The starting design was an antibody Fv directed against the UPF0235 protein JCR33_10640 from Alphaproteobacteria.

Target: MADANAFWRHVDDGLLLAVRVTPKASADRIEGPLSLDDGSVRLALKVRAVPDKGAANKAVEALIAKAFGVRKSDVAVTSGSTSRLKTVRIDGEPGALASRARTLVEP

Starting design: VH: EVQLVESGGGLIQPGGSLRLSCAASGLIIRETFMHWVRQAPGKGLEWVSVLRRRGRTFYADSVKGRFTISRNNSKNTLYLQMNSLRAEDTAIYYCARKKNLGFASWGQGTLVTVSS VL: DIQMTQSPSSVSASVGDRVTITCRASQGIDDALAWYQQKPGKAPQLLIYAASKLQSGVPPRFSGSGSGTDFTLTITSLQPEDFASYYCQQSLGQNTYTFGGGTKVEIK

Backbone model:
């Protein structure tokens, strides 16, 4: 069951994720859900990559692919390529991807 | 409005081959996951195969190695090449598209009969 | 693979009756379950997705419930046009989709 104000939503043949990326971090890792001032929720990510020449986007795609157990080619940043606030698409069975997304919010 | 129209079914002997087609309108096959689902006479539904929008393919164990799903994007048409056909492959074959987490669009089906 | 066990295999009922069809998954599938109606000679039509969400255009007398392994489709007031076969289908499994064996609803 999808939660209101979740960082993810179903689309045909996949999920869309709303993420917030901190580049130049000491590690590549997922920090969990983050509520923003406008009431929206994003998945907070840290990546070592600098925010230049698409390096951060590749790091985000790789981190998400590993977390969801999918191929890197199934994951793409679809908006916000030069912004810390990004939309990421994951191709796959929406129910299975949603089940995995729910485990990312569990402590 | 999505329409899916299957064709290419018929009567074939065991060991033979057939190619099914599914012409689509109201959706762009290249941008969706497209499926084949079959139903043996008087029996239930069995998923057969999926072609993902980026080209990955998956098959039910019962057809793996014998069936090949493919598409022609310029004709907006999905295909199922069925080789080494067996009597248990006898079924109505549907093409289908998922939306809203379920198979929301189906064709009318095409009958494949495999018998001596 | 996730097996789907659907019961009953058939039911006879009168117009106005409440009909309940159950589906059990061999392992937990969260809410990744759909229900379909199929009339003779026709393709299946989606009724319910995500266990309980009604597909657009489906009458509100149809409802779905359950999560995990046990799911129910209910028709609260059977109509003549509801004479059909009904199938559940799981969509949690990676690269596979498993249907239940079906339930034939017959009008007395």
């Amino acid at each position: 069951m999808a939660d209101a104000n979740a960082f993810w939503r179903h689309v045909d043949d996949g999920l869309l994720l709303a993420v917030r990326v901190t580049p130049k971090a000491s590690a590549d890792r997922i920090e969990g859900p983050l509520s923003l001032d406008d009431g929206s929720v994003r998945l907070a990510l840290k990546v070592r990559a600098v925010p230049d020449k698409g390096a951060a986007n590749k790091a985000v795609e790789a981190l998400i692919a590993k977390a969801f157990g999918v191929r890197k080619s199934d994951v793409a940043v679809t908006s916000g390529s030069t912004s810390r606030l990004k939309t990421v698409r994951i191709d796959g069975e929406p129910g299975a991807l949603a089940s995995r997304a729910r485990t990312l919010v569990e402590p | 409005e999505v329409q899916l129209v299957e064709s290419g079914g018929g009567l074939i002997q065991p060991g033979g081959s057939l190619r099914l087609s599914c012409a689509a309108s109201g959706l762009i096959i290249r941008e969706t996951f497209m499926h084949w689902v079959r139903q043996a006479p008087g029996k239930g539904l069995e998923w057969v195969s999926v072609l993902r929008r980026r080209g990955r393919t998956f098959y039910a164990d019962s057809v793996k190695g014998r069936f090949t799903i493919s598409r022609n994007n310029s004709k907006n048409t999905l295909y199922l090449q069925m080789n080494s056909l067996r009597a248990e492959d006898t079924a109505i074959y549907y093409c289908a598209r998922k939306k809203n987490l379920g198979f929301a669009s189906w064709g009318q089906g095409t009958l494949v009969t495999v018998s001596s | 693979d996730i097996q789907m066990t659907q019961s009953p295999s058939s039911v006879s009922a009168s117009v106005g009756d409440r009909v309940t069809i159950t589906c059990r998954a061999s392992q937990g599938i969260d809410d990744a379950l759909a229900w379909y109606q199929q009339k003779p000679g026709k393709a299946p039509q989606l009724l319910i997705y995500a266990a309980s969400k009604l597909q657009s255009g489906v009458p509100p007398r149809f409802s779905g419930s359950g999560s995990g392994t046990d799911f129910t489709l209910t028709i609260t007031s059977l109509q003549p046009e509801d004479f059909a076969s009904y199938y559940c289908q799981q969509s949690l499994g990676q690269n596979t989709y498993t249907f239940g064996g079906g339930t034939k609803v017959e009008i007395k």

Residues are numbered sequentially along each chain. Every structure and binding effect described here was predicted by computation, and none was measured.

The Fv sat on a largely acidic surface. Heavy-chain Phe33 lay against target Asp13, Asp91 and Gly92, while heavy-chain Arg53, Arg56 and Lys98 formed salt bridges with target Asp91, Asp74 and Glu93, respectively. Light-chain Tyr97 also hydrogen-bonded to that glutamate. Each round was compared with the best design so far, called the reference.

## Round 1

Heavy-chain Lys99Asn was paired with light-chain Ser91Arg. The lysine had grazed target Asp12, and the serine target Glu93 and Ala96. The variant underperformed by a wide margin in silico and was dropped. It had no reliable pose, so lost charge and added bulk both remained possible causes.

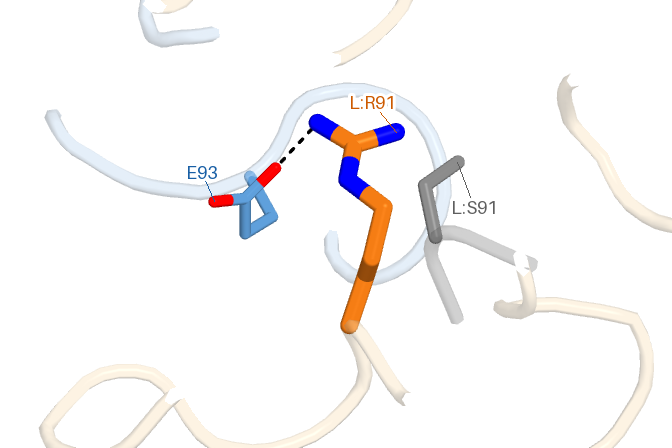
Light-chain Ser91Arg near target Glu93, with the old side chain gray, the new one orange and target residues blue. Throughout, dashed lines are the polar contacts of just the one model drawn; a bond that most other predictions lack is treated as absent in the text.

## Round 2

Light-chain Asp30Ile replaced a hydrogen-bond partner of target Ser99, and light-chain Ser91Glu altered the serine near target Glu93. This pair underperformed in silico and was set aside. No pose could be assigned with confidence, although repulsion between the two glutamates may have contributed.

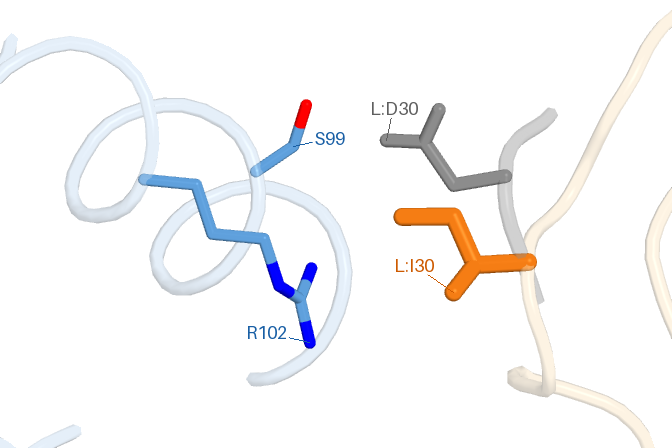
Light-chain Asp30Ile with target Ser99 and Arg102.

## Round 3

Heavy-chain Phe33Tyr added a hydroxyl to the ring resting on target Asp13, Asp91 and Gly92. Light-chain Asp31Tyr enlarged a residue that only brushed target Met1. In silico, the design underperformed badly and was discarded. Its placement was too uncertain to implicate either tyrosine.

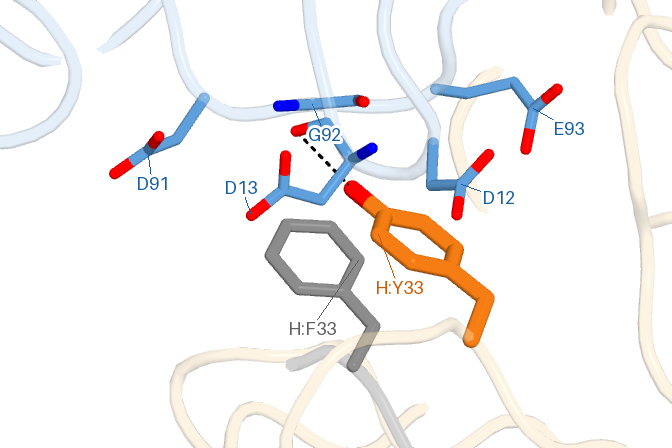
Heavy-chain Phe33Tyr among target Asp13, Asp91 and Gly92.

## Round 4

Heavy-chain Arg53Lys changed the residue salt-bridged to target Asp91, and light-chain Asp31Trp the one near target Met1. The result greatly underperformed in silico, leaving the starting design as the reference. Without a dependable pose, the loss of arginine's broad guanidinium group could not be separated from the bulk of tryptophan.

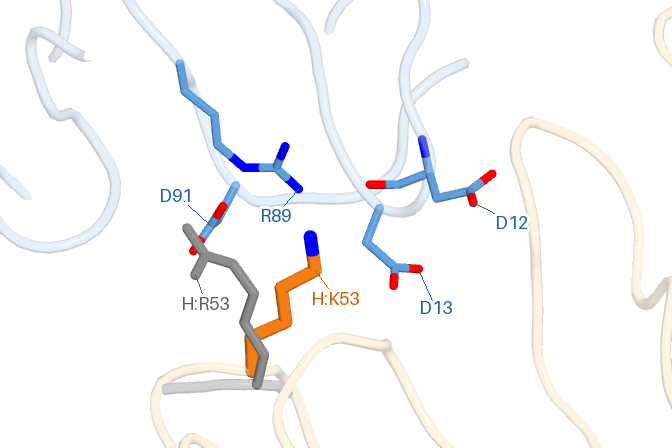
Heavy-chain Arg53Lys near target Arg89 and Asp91, with the variant laid onto the earlier design's pose.

## Round 5

Heavy-chain Arg54Lys and Leu101Glu came together. The arginine had hydrogen-bonded to the backbone of target Ser73, and the leucine had rested on target His10 and Pro94. The variant outperformed the reference in silico and replaced it. Lysine preserved the backbone bond, while glutamate stayed against the proline and gained a hydrogen bond to the histidine. A polar partner may suit that imidazole, though neither mutation was tested alone.

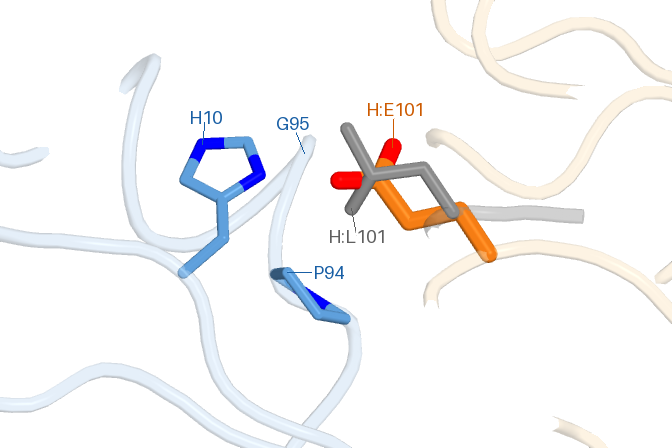
Heavy-chain Leu101Glu with target His10, Pro94 and Gly95.

## Round 6

Light-chain Leu92Tyr altered a side chain lying against target Ala96, near the start of a helix. It outperformed the reference in silico and was carried forward. Tyrosine kept the contact, and heavy-chain Thr32 gained a hydrogen bond to target Asp13. The flat ring may have covered the helix better or subtly reseated the Fv.

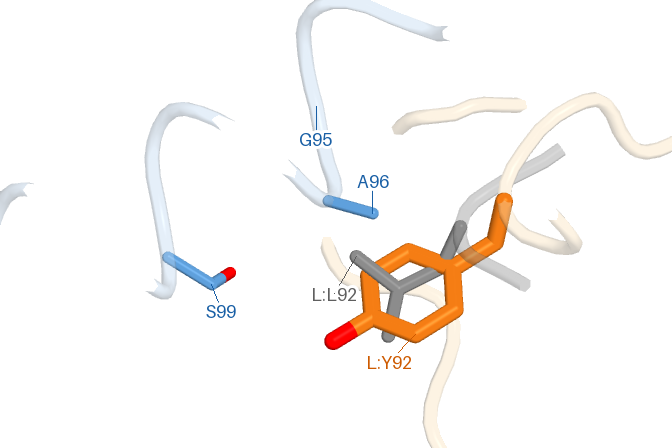
Light-chain Leu92Tyr beside target Gly95, Ala96 and Ser99.

## Round 7

Heavy-chain Phe33Tyr was made alone, at the ring contacting target Asp13, Asp91 and Gly92. It underperformed sharply in silico and was rejected. Tyrosine retained the Asp13 contacts and hydrogen-bonded to the Gly92 backbone, but no longer packed against Asp91 or Gly92. A new salt bridge from heavy-chain Lys54 to target Asp91 did not compensate. The site probably had little room for a hydroxyl, which would also fit round 3.

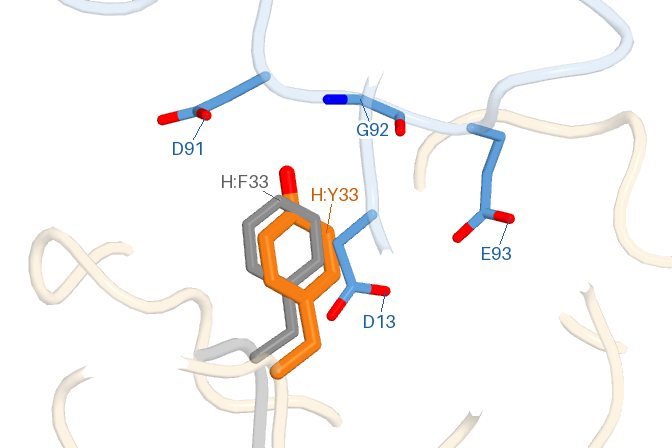
Heavy-chain Phe33Tyr with target Asp13, Asp91, Gly92 and Glu93.

## Round 8

Light-chain Ser91Gly removed a side chain that now lay against target Glu93. The variant matched the reference in silico, and serine was retained. Glycine scarcely reached the glutamate; light-chain Tyr92 gained contact with target Gly95, and light-chain Asp30 lost its bond to target Ser99. Serine's side chain thus seemed dispensable, and rounds 1 and 2 were consistent with a preference for small residues here.

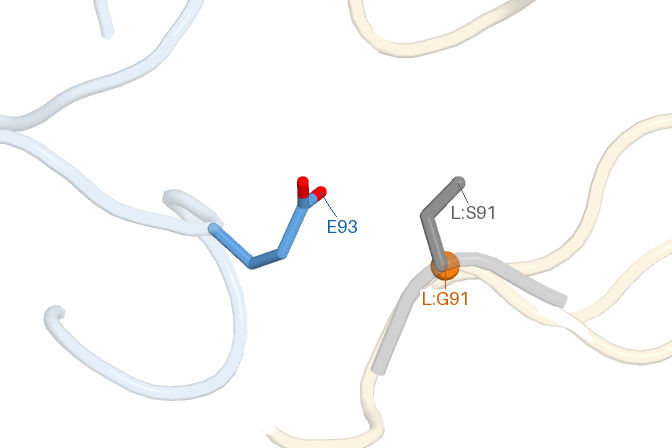
Light-chain Ser91Gly beside target Glu93.

## Round 9

Heavy-chain Thr32Ile was combined with light-chain Gln94Leu. The threonine had hydrogen-bonded to target Asp13, while the glutamine had lain on target Gly92 and Glu93 and bonded to the latter's backbone. The combination underperformed in silico and was not kept. Isoleucine only skimmed the aspartate, leucine moved to target Arg100, and heavy-chain Lys99 stopped packing against target Asp12. Neither hydrocarbon side chain could hydrogen-bond, which plausibly explained the decline.

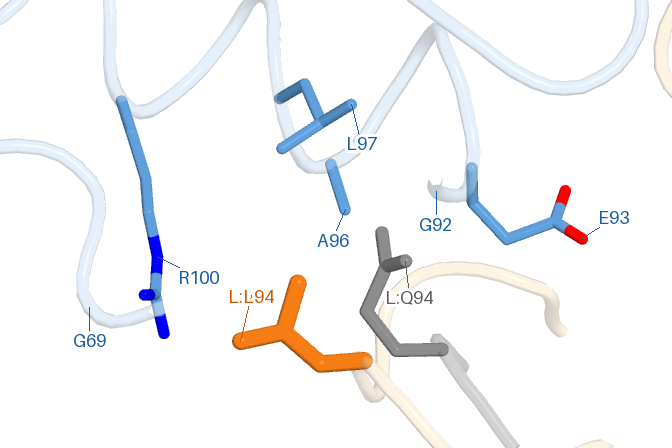
Light-chain Gln94Leu with target Gly92, Glu93 and Arg100.

## Round 10

Light-chain Ala32Ser and Gly93Ser were introduced together. The alanine had no consistent target contact, and the glycine was marginally in touch with target Glu93. Outperforming in silico, this design became the reference. Light-chain Ser32 lightly met target Gly95 and Ala96, and light-chain Ser93 remained at the edge of target Glu93. Such faint contacts did not explain the gain, although the serines may have steadied their loops.

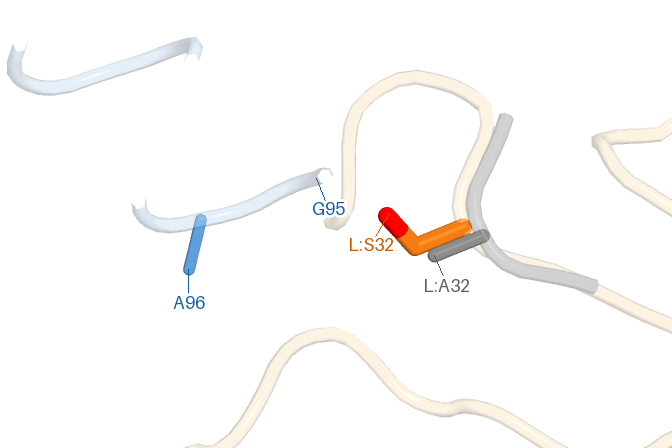
Light-chain Ala32Ser near target Gly95 and Ala96.

## Round 11

Heavy-chain Thr32Ile and light-chain Gln94Leu were applied to the new reference. Here the threonine only grazed target Asp13, while the glutamine still held target Gly92 and Glu93. The pair again underperformed in silico and was dropped. Isoleucine changed little, whereas leucine abandoned the loop for target Arg100, pointing to the glutamine as the likelier loss.

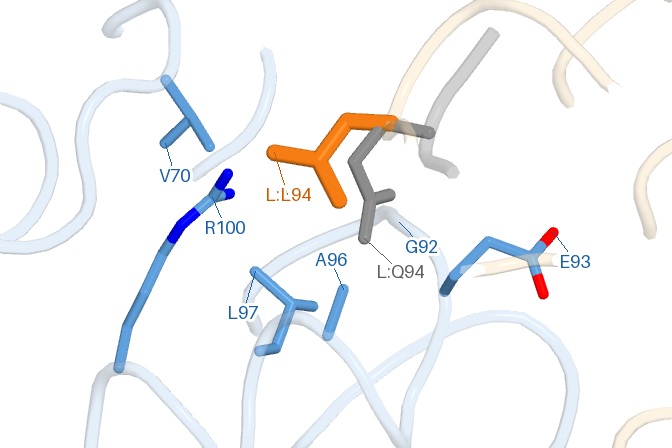
Light-chain Gln94Leu among target Gly92, Glu93, Ala96 and Arg100.

## Round 12

Heavy-chain Arg53Gln accompanied light-chain Asp30Thr. The arginine had packed against target Arg89, despite their like charges, and salt-bridged to target Asp91. The aspartate had loosely approached target Gly95, Ser99 and Arg102. A variant that heavily underperformed in silico resulted, and the reference stood. Glutamine offered only a hydrogen bond to target Asp91, and threonine stayed peripheral. Heavy-chain Lys54 took up a salt bridge to target Asp91, while heavy-chain Lys99 lost its packing on target Asp12. With round 4, this suggested a need for arginine's shape as well as its charge, though neither round isolated the position.

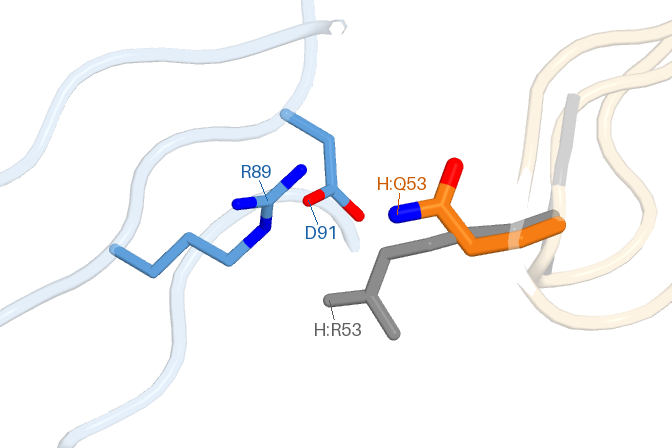
Heavy-chain Arg53Gln with target Arg89 and Asp91.

## Round 13

Heavy-chain Asn100Tyr changed a residue whose backbone hydrogen-bonded to target Asp12. In silico it underperformed, so asparagine stayed. The backbone bond survived and the ring found no new partner, leaving the decline unexplained by the contacts.

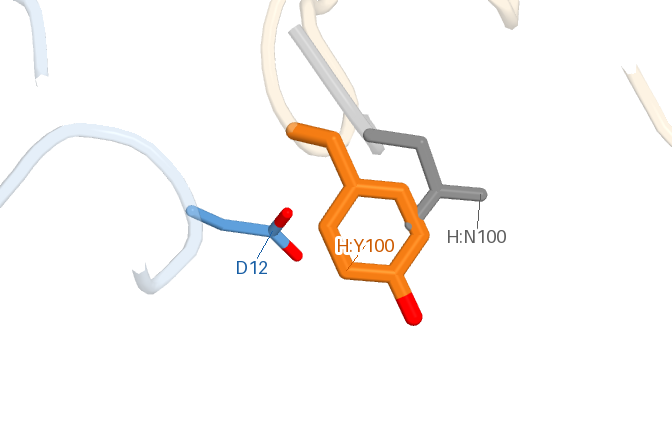
Heavy-chain Asn100Tyr beside target Asp12.

## Round 14

Light-chain Gln94Leu, at the glutamine holding target Gly92 and Glu93, was tested alone. It underperformed severely in silico and was discarded. Leucine settled on target Ala96 and Arg100, and light-chain Tyr92 lost its own contact with that alanine. The amide therefore appeared to anchor the light chain to the target loop. The contacts did not show why the penalty had been milder alongside heavy-chain Thr32Ile.

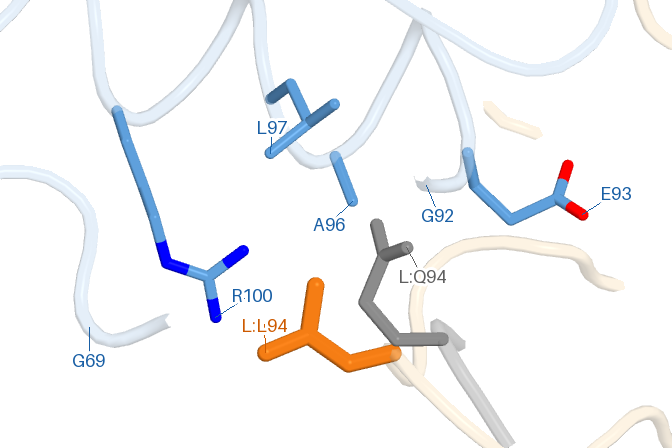
Light-chain Gln94Leu with target Gly92, Glu93, Ala96 and Arg100.

## Round 15

Heavy-chain Lys98Val replaced the lysine salt-bridged to target Glu93, and light-chain Asp30Ile the aspartate loosely facing target Gly95, Ser99 and Arg102. The design underperformed in silico and was not adopted. The pose shifted, placing valine on target Pro94 and isoleucine on target Ser99 and Thr103. Heavy-chain Arg53 gained a salt bridge to target Asp13, but heavy-chain Phe33 lost its backbone bond to that residue and heavy-chain Arg52 its salt bridge to target Asp74. Removing the lysine's charge may have let the Fv slide, though the isoleucine could also have contributed.

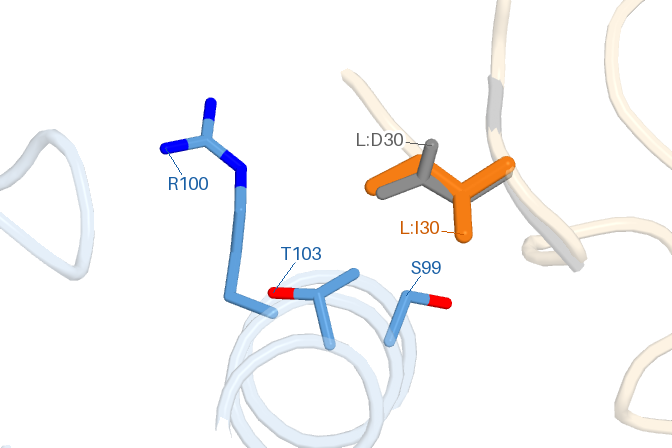
Light-chain Asp30Ile near target Ser99, Arg100 and Thr103, with the old binder laid onto the new pose.

## The final design and the target's preferences

The round 10 design was the best overall, carrying heavy-chain Arg54Lys and Leu101Glu with light-chain Leu92Tyr, Ala32Ser and Gly93Ser. It far outperformed the starting design in silico, and its interface was predicted with moderate confidence.

Final design: VH: EVQLVESGGGLIQPGGSLRLSCAASGLIIRETFMHWVRQAPGKGLEWVSVLRRKGRTFYADSVKGRFTISRNNSKNTLYLQMNSLRAEDTAIYYCARKKNEGFASWGQGTLVTVSS VL: DIQMTQSPSSVSASVGDRVTITCRASQGIDDSLAWYQQKPGKAPQLLIYAASKLQSGVPPRFSGSGSGTDFTLTITSLQPEDFASYYCQQSYSQNTYTFGGGTKVEIK

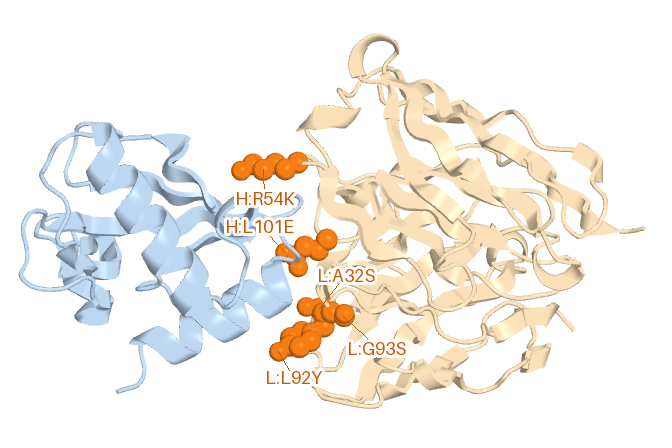
The final complex, with the target pale blue, the binder pale orange and side chains that differ from the start as orange spheres.

The predictions favored positive residues facing the target's carboxylates: heavy-chain Arg52 and Arg56 at Asp74, Arg53 at Asp91, Lys98 at Glu93 and Lys99 at Asp12. The clearest preferences, each isolated by a single mutation, were for phenylalanine at heavy-chain 33, glutamine at light-chain 94, tyrosine at light-chain 92 and asparagine at heavy-chain 100. Glutamate at heavy-chain 101, facing target His10, and serines at light-chain 32 and 93 were supported only in combinations. Light-chain 91 accepted small residues, and light-chain Tyr97 provided a hydrogen bond to target Glu93.

The predictions argued against a hydroxyl on the heavy-chain 33 ring and tyrosine at heavy-chain 100, and more tentatively against neutralizing the basic residues or enlarging light-chain 31 and 91. They also disfavored trading the polar contacts at the target's Gly92–Glu93 loop for hydrophobic packing.